Student: A lone proline sits among aspartates in a loop of my target, the ribosomal protein S18 acetylase RimI-like enzyme from Actinomycetes.

The target sequence is: MDLRTAKAADLDRIAALDDSFTTDTVFDVVAVPDGFTLRPKPVDPPLHKVFPQDDPDGTVFVAADGSRVRGFVVVDLEDWHRRLVIQQVTVAPGHRGLGIGRALVEHACAHGREHGALTAWLETSTVNVPAIRAYQRMGFTLCGLDTTFYRGTPAEGETALFFARSL

The starting minibinder is: MKKIKLKIKLKVGQEVSIRAILNGIELTISIKRKDDKRLRVAIENGDMLTPLNLDLKKKKAKVGNFRVKARRKNDDDYIELEIEEI

Predicted complex (target, then binder):
């Protein structure tokens, strides 16, 4: 399996990859004096999140076996504060749990470092506990949240969590 | 060259690729017409490929250091595109 820059020929496969997930746990954001804390909350039946499949907006790297795309990462470099924004990490459902997501994130981080980024940064929802746990294992730490971020969207009621890692 | 300007005939489902030079850098620009009102524009410059979605009603989008404008004057298959580095 090869980690590489996407080609134009990969884009239809990328747009078609299933990025849905299921979780039996979500995080609640709990107000405390001077701040917030995250509390895990079981959900039964498990929550299944489905996303409209479409083309990404941003620079794309793929994990591929020849022409078969197994996963991809979408990034954007923000010059003014030297930040690599990780907009999306998707691994094909049949290939999850094999370290492909970690490999994609590390490839993106190497790209960011090579182009002068000091920080990798991402946003994810309180319901995406599998992704949160994966990012924490990769050395990302919670650096902020926004309880209003998803208002007026299909994700209303969820809180945005922002994670960052030094490069 | 400071801007790339194109007029292309592109039916729904069709994709074209164009090589151009912008500010001394060679780019490959792939343009797919996804449906009546939407385009995918992908900009390739050596070690990066950067797609973006563009709605012909909104007429412009931005990705990385590029601004892309598109419009269709008539209800035909001719699309005018402008790409510049910002």
């Amino acid at each position: 399996m090869d980690l590489r820059t996407a080609k134009a020929a990969d884009l239809d496969r990328i747009a078609a990859l299933d990025d849905s997930f299921t979780t039996d746990t979500v995080f609640d954001v709990v107000a405390v004096p001077d701040g917030f804390t995250l509390r895990p909350k079981p959900v039964d039946p498990p929550l299944h999140k489905v996303f409209p499949q479409d083309d990404p907006d941003g620079t794309v790297f793929v994990a591929a076996d020849g022409s078969r795309v197994r996963g991809f990462v979408v990034v954007d470099l923000e010059d003014w504060h030297r930040r690599l924004v990780i907009q999306q990490v998707t691994v094909a459902p049949g290939h999850r749990g094999l370290g492909i997501g970690r490999a994609l994130v590390e490839h993106a981080c190497a790209h960011g470092r090579e182009h002068g980024a000091l920080t990798a940064w991402l946003e994810t929802s309180t319901v995406n506990v599998p992704a949160i746990r994966a990012y924490q294992r990769m050395g990302f730490t919670l650096c902020g949240l926004d309880t209003t971020f998803y208002r007026g969207t299909p994700a209303e009621g969820e809180t945005a969590l922002f994670f960052a890692r030094s490069l | 060259m400071k801007k790339i300007k194109l007029k292309i005939k592109l039916k729904v489902g069709q994709e074209v690729s164009i090589r151009a030079i912008l500010n001394g850098i060679e780019l490959t620009i792939s343009i797919k017409r996804k449906d009546d009102k939407r385009l995918r524009v992908a900009i390739e410059n050596g070690d990066m490929l950067t797609p973006l979605n563009l709605d012909l009603k909104k007429k412009k989008a931005k990705v990385g250091n590029f601004r892309v404008k598109a419009r269709r004057k008539n209800d035909d298959d001719y699309i005018e595109l402008e790409i510049e580095e910002i």

How do they meet?

Tutor: The binder's fifth strand pairs with the target's Gly58 and Val60, beside that loop and its Pro56. Basic binder residues face the target's Asp12, Asp54 and Asp55. All structures and outcomes here are computed, not measured, and may be mistaken.

Student: What does R38K/L49F/L52F do? Binder Arg38 pairs with target Asp54, Leu49 lies against target Ala6, Lys7 and Leu11, and Leu52 grazes the acidic loop.

Tutor: It scores far below the parent, our starting design. Phe49 keeps its backbone pairing, but Lys38 finds no steady partner, and binder Lys32 and Lys34 lose their salt bridges. Disturbed charge pairing may outweigh the new polar contacts elsewhere.

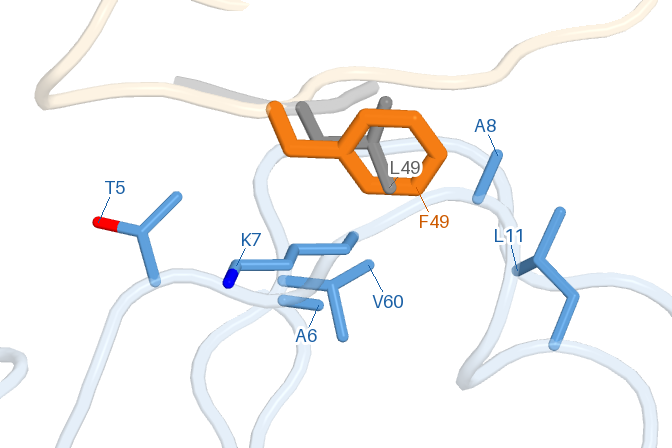
L49F beside target Ala6, Lys7, Ala8, Leu11 and Val60, with old side chains gray, new ones orange and target residues blue. In every panel, a dashed line is a polar contact in that particular model; a bond that most other predictions lack is treated as absent in the text.

Student: And M48L/T50H/P51A? Binder Met48 touches target Thr59 and His111, Thr50 hydrogen-bonds to Thr59, and Pro51 contacts target Leu11, Pro56 and Val60.

Tutor: This is predicted to strengthen binding and becomes the parent. Leu48 additionally reaches target Phe61, His50 bonds to Thr59, and Ala51 sheds packing but stays paired with Gly58. Binder Leu49 now packs against target Val60, and Val63 against Gly58. The strand may sit better, though no replacement can be credited alone.

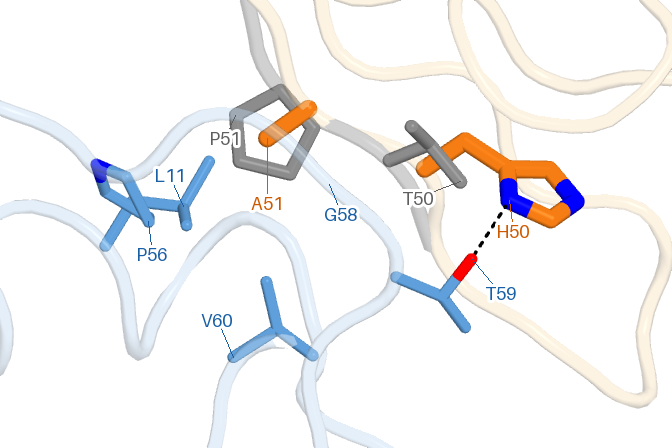
P51A and T50H with target Leu11, Pro56, Gly58, Thr59 and Val60.

Student: What about S30Q/R38Y/H50S? Binder Ser30 skims target Ala8, Arg38 pairs with Asp54, and His50 holds Thr59.

Tutor: The variant is greatly inferior by the score. Gln30 adds little, Tyr38 has no lasting contact, and Ser50 lets go of target Thr59, while binder Leu48 leaves Thr59 and Phe61. Losing both charge pairing and packing probably explains it.

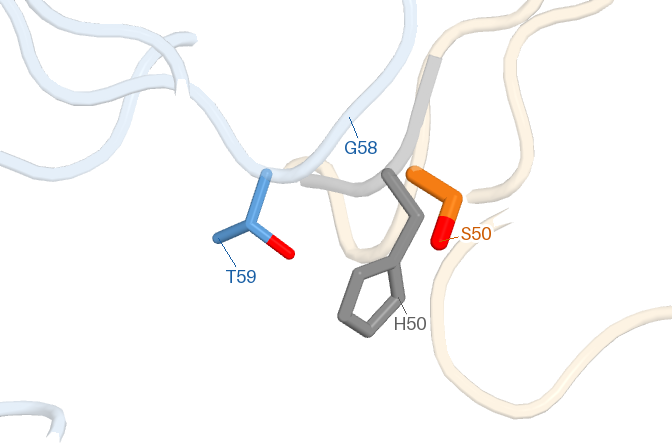
H50S with target Gly58 and Thr59.

Student: How does R40K/E44Y/L48N fare? Binder Arg40 bridges target Asp12 and Asp55, Glu44 brushes Lys7 and Ala8, and Leu48 covers Thr59, Phe61 and His111.

Tutor: It is predicted to be strongly deleterious, and no reliable binding arrangement emerges. Lysine might not span the aspartates as arginine does, and asparagine may be too polar for that patch, but these are guesses.

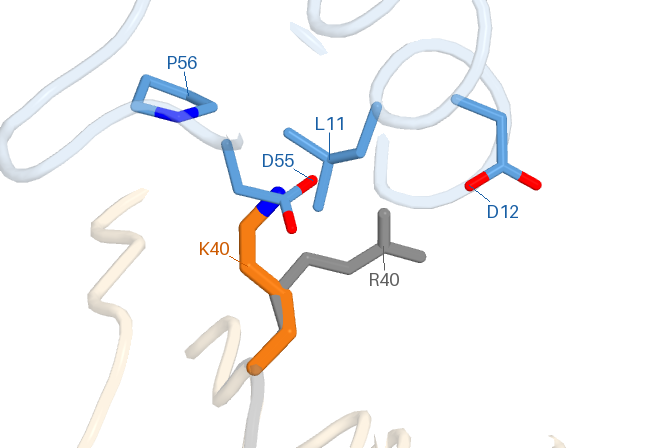
R40K laid onto the parent's pose, with target Leu11, Asp12, Asp55 and Pro56.

Student: Consider K34Q/L52F/N53I. Binder Lys34 pairs with target Asp54 and Asp55, Leu52 grazes the loop, and Asn53 hydrogen-bonds to Asp55's backbone and Asp57.

Tutor: Binding is predicted to weaken sharply. Gln34 keeps just a hydrogen bond to target Asp55, Ile53 merely rests against it, and binder Arg38 loses Asp54. The acidic loop apparently prefers charged and hydrogen-bonding partners.

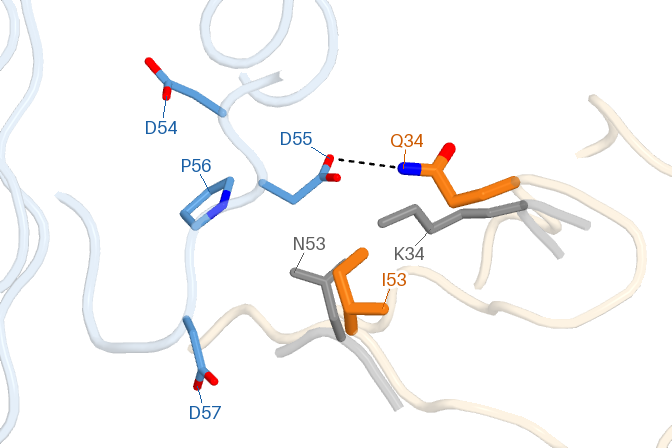
N53I and K34Q with target Asp54, Asp55, Pro56 and Asp57.

Student: What happens with E44S/L48K/L52R? Binder Glu44 and Leu52 touch the target lightly, while Leu48 sits on the Phe61 patch.

Tutor: That scores far below the parent. Arg52 gains salt bridges to target Asp57 and Asp76, but binder Asn53 loses its hydrogen bonds, and Lys48 retains only target Thr59. The new charge pairs seemingly cannot repay those losses.

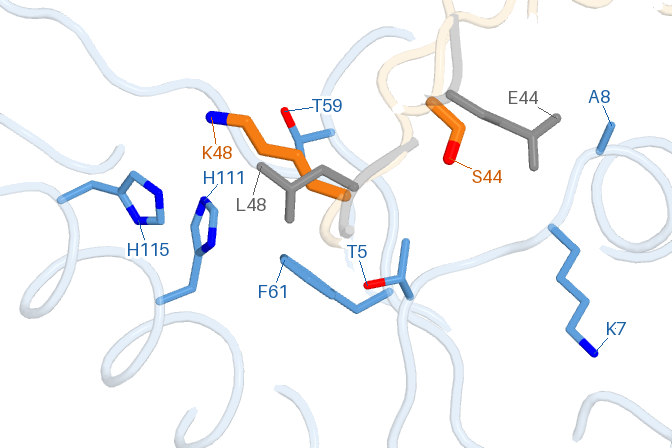
L48K and E44S with target Thr5, Lys7, Ala8, Thr59, Phe61 and His111.

Student: And K32H/L49A? Binder Lys32 pairs with target Asp12, and Leu49 nestles among target Ala6, Lys7, Ala8 and Val60.

Tutor: The pair is predicted to be severely deleterious, leaving the binder's placement uncertain. Histidine is mostly uncharged and alanine fills little space, so either could remove an anchor.

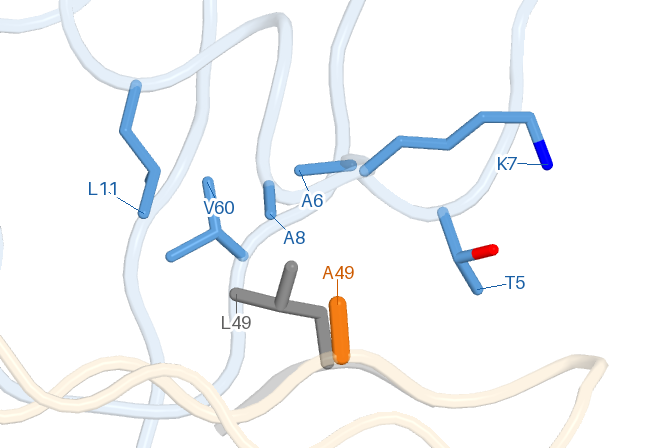
L49A with target Ala6, Lys7, Ala8, Leu11 and Val60.

Student: How about L49M/L52F, changing that nestled binder leucine and the one grazing target Pro56 and Asp57?

Tutor: It is inferior by the score. Met49 trades target Ala8 for Leu11, and Phe52 leans on Asp57. Methionine's flexibility or an aromatic ring beside a carboxylate could be the cost, but the contacts do not settle it.

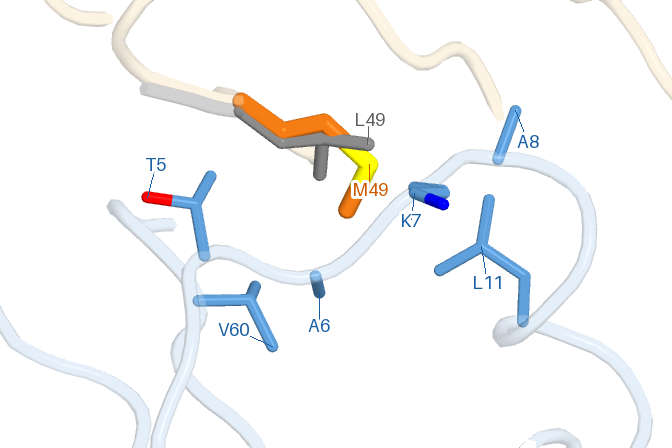
L49M with target Ala6, Lys7, Ala8, Leu11 and Val60.

Student: What of L48S/H50S? Both original binder residues pack against target Thr59, and Leu48 also reaches Phe61 and His111.

Tutor: Weaker binding is predicted. Ser50 still hydrogen-bonds to target Thr59, but neither serine packs appreciably, suggesting that this surface needs covering as well as bonding.

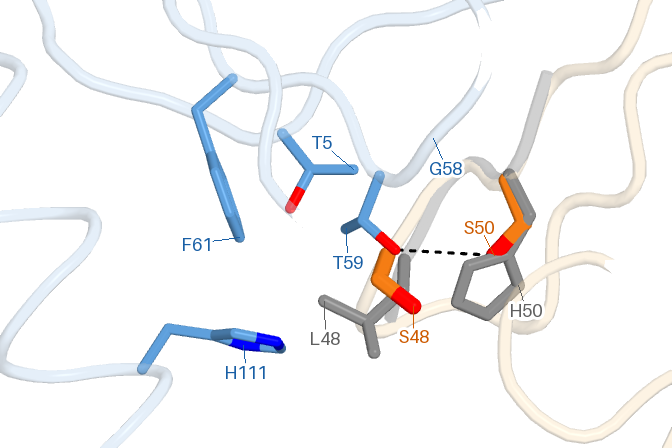
L48S and H50S with target Thr5, Gly58, Thr59, Phe61 and His111.

Student: Take L52I/D76E. Binder Leu52 only skims the acidic loop, and the binder's Asp76 has no steady target contact.

Tutor: This is predicted to be neutral, so the parent stays. Ile52 still skims and Glu76 stays clear, as might be expected of conservative replacements at the margins.

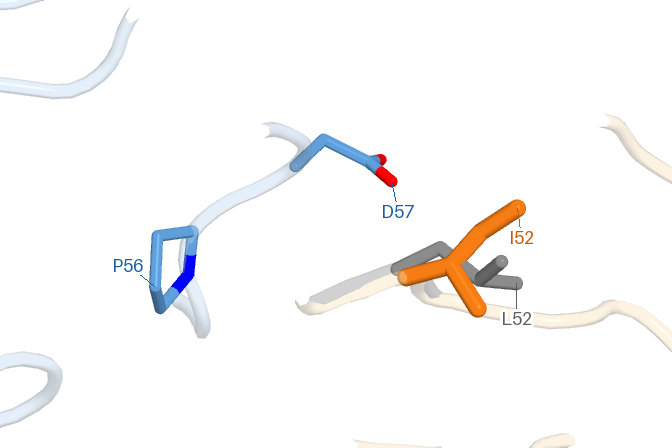
L52I with target Pro56 and Asp57.

Student: And K60S/G64A? Neither binder Lys60 nor Gly64 touches the target consistently.

Tutor: It scores above the parent and takes its place. Neither new residue contacts the target steadily, though binder Ala51 now packs against target Pro56. Alanine might stiffen its loop, but the contacts offer little explanation.

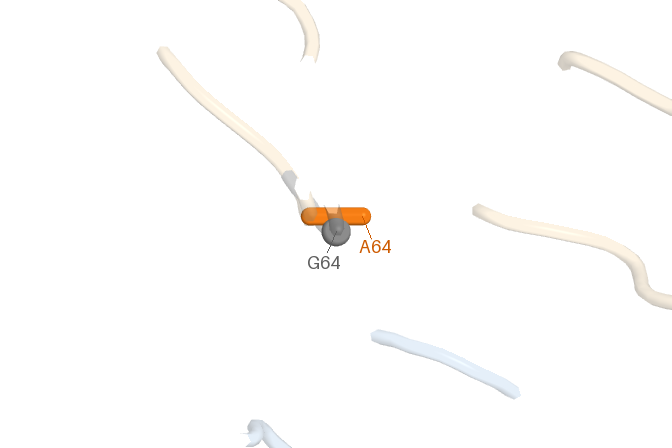
G64A, with no target residue near enough to be drawn.

Student: What does D47L/H50T/A51G do? Binder Asp47's backbone bonds to target Thr5, His50 holds Thr59, and Ala51 meets Pro56 and Gly58.

Tutor: It is predicted to weaken binding greatly. The backbone bonds survive, but Thr50 hardly reaches target Thr59 and Gly51 loses Pro56. Threonine bonds to Thr59 in the starting design, so context probably matters, perhaps a strand loosened by glycine.

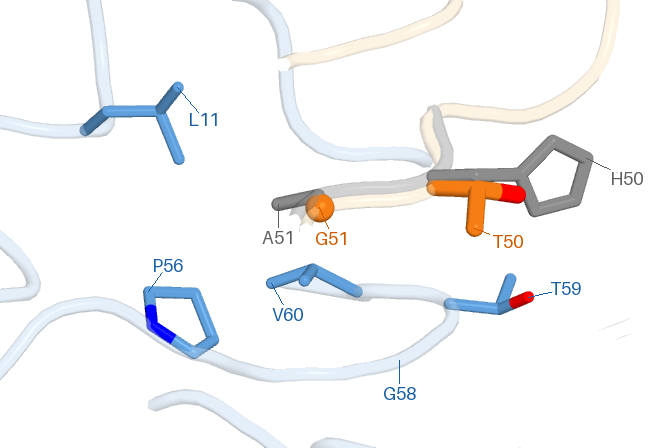
A51G and H50T with target Leu11, Pro56, Gly58, Thr59 and Val60.

Student: How does S30Y/L52I compare? Binder Ser30 grazes target Ala8, and Leu52 the acidic loop.

Tutor: It scores below the parent. Tyr30 packs against target Ala8, but binder Leu49 shifts from target Val60 to Leu11, and Ala51 loses Pro56. Since L52I appears in a neutral variant, I suspect the bulky tyrosine nudges the strand.

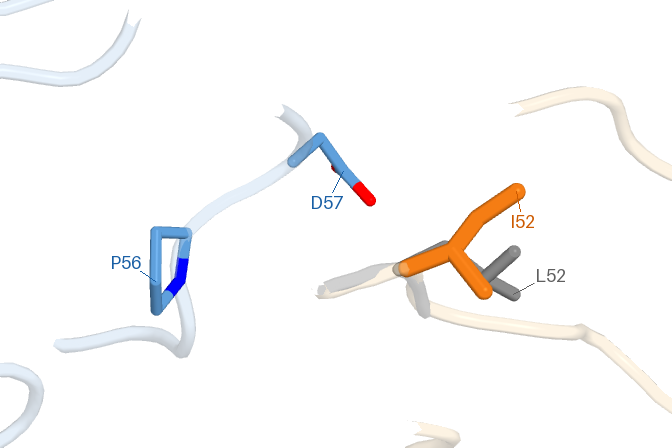
L52I with target Pro56 and Asp57.

Student: And L48Y/L52I, replacing the binder's leucine on target Thr59, Phe61 and His111, plus the lightly touching Leu52?

Tutor: By the score it is far inferior. Tyr48 only brushes target Thr5 and Thr59, and binder Lys34 loses Asp54. Ile52 remains peripheral, so the likelier cause is a ring that fits the patch poorly.

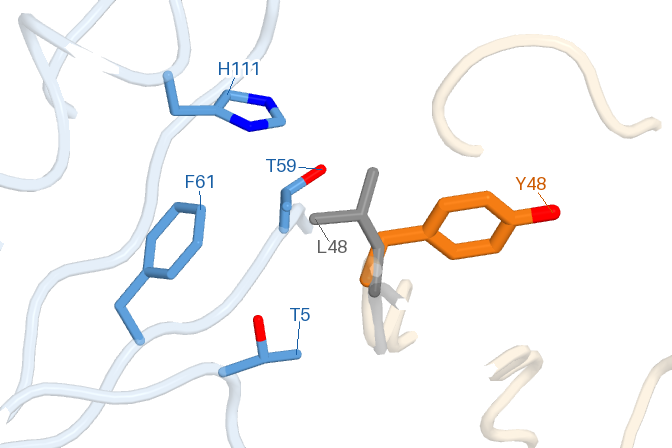
L48Y with target Thr5, Thr59, Phe61 and His111.

Student: What about L49E/V63H? Binder Leu49 lies between target Val60 and the Ala6 to Ala8 stretch, and Val63 rests on target Gly58.

Tutor: The variant is predicted to be strongly deleterious, with no dependable docking. Burying a carboxylate among nonpolar groups is probably costly, and histidine may crowd the target's strand.

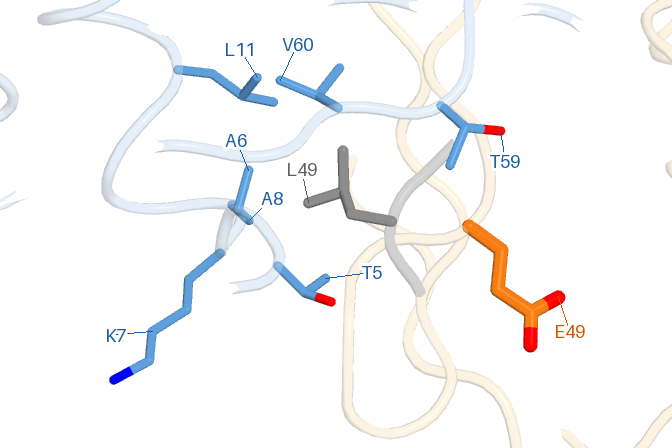
L49E laid onto the parent's pose, with target Ala6, Lys7, Ala8, Leu11 and Val60.

Student: Which design is best overall?

Tutor: The one carrying M48L/T50H/P51A/K60S/G64A, which scores far above the start and has a confidently predicted interface.

Its sequence is: MKKIKLKIKLKVGQEVSIRAILNGIELTISIKRKDDKRLRVAIENGDLLHALNLDLKKKSAKVANFRVKARRKNDDDYIELEIEEI

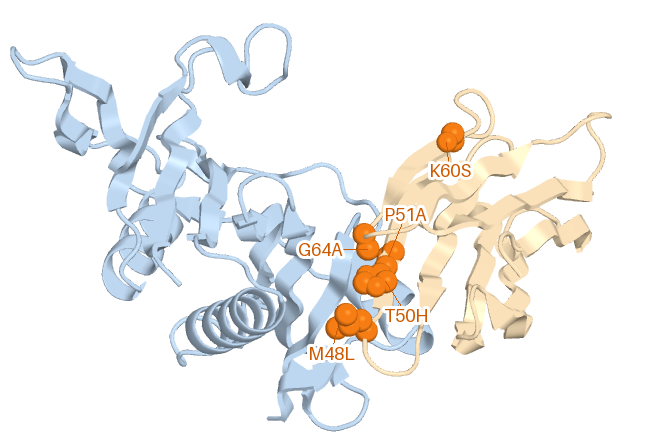
The final complex, with the target pale blue, the binder pale orange and side chains differing from the start as orange spheres.

Student: So what does this target want?

Tutor: The predictions favor a binder strand paired with target Gly58 and Val60. Along it, they favor leucine at 48 for target Thr59, Phe61 and His111, leucine at 49 for Ala6 to Ala8 and Val60, histidine at 50 for Thr59, and alanine at 51 for Pro56. Binder Asn53 supplies hydrogen bonds to the acidic loop, while Lys32, Lys34, Arg38 and Arg40 meet target Asp12, Asp54 and Asp55.

Since the replacements come in groups, individual preferences are inferred. The predictions argue against small, polar, charged or aromatic substitutes for those leucines, against altering the basic cluster, and against extra bulk at binder positions 30 and 52.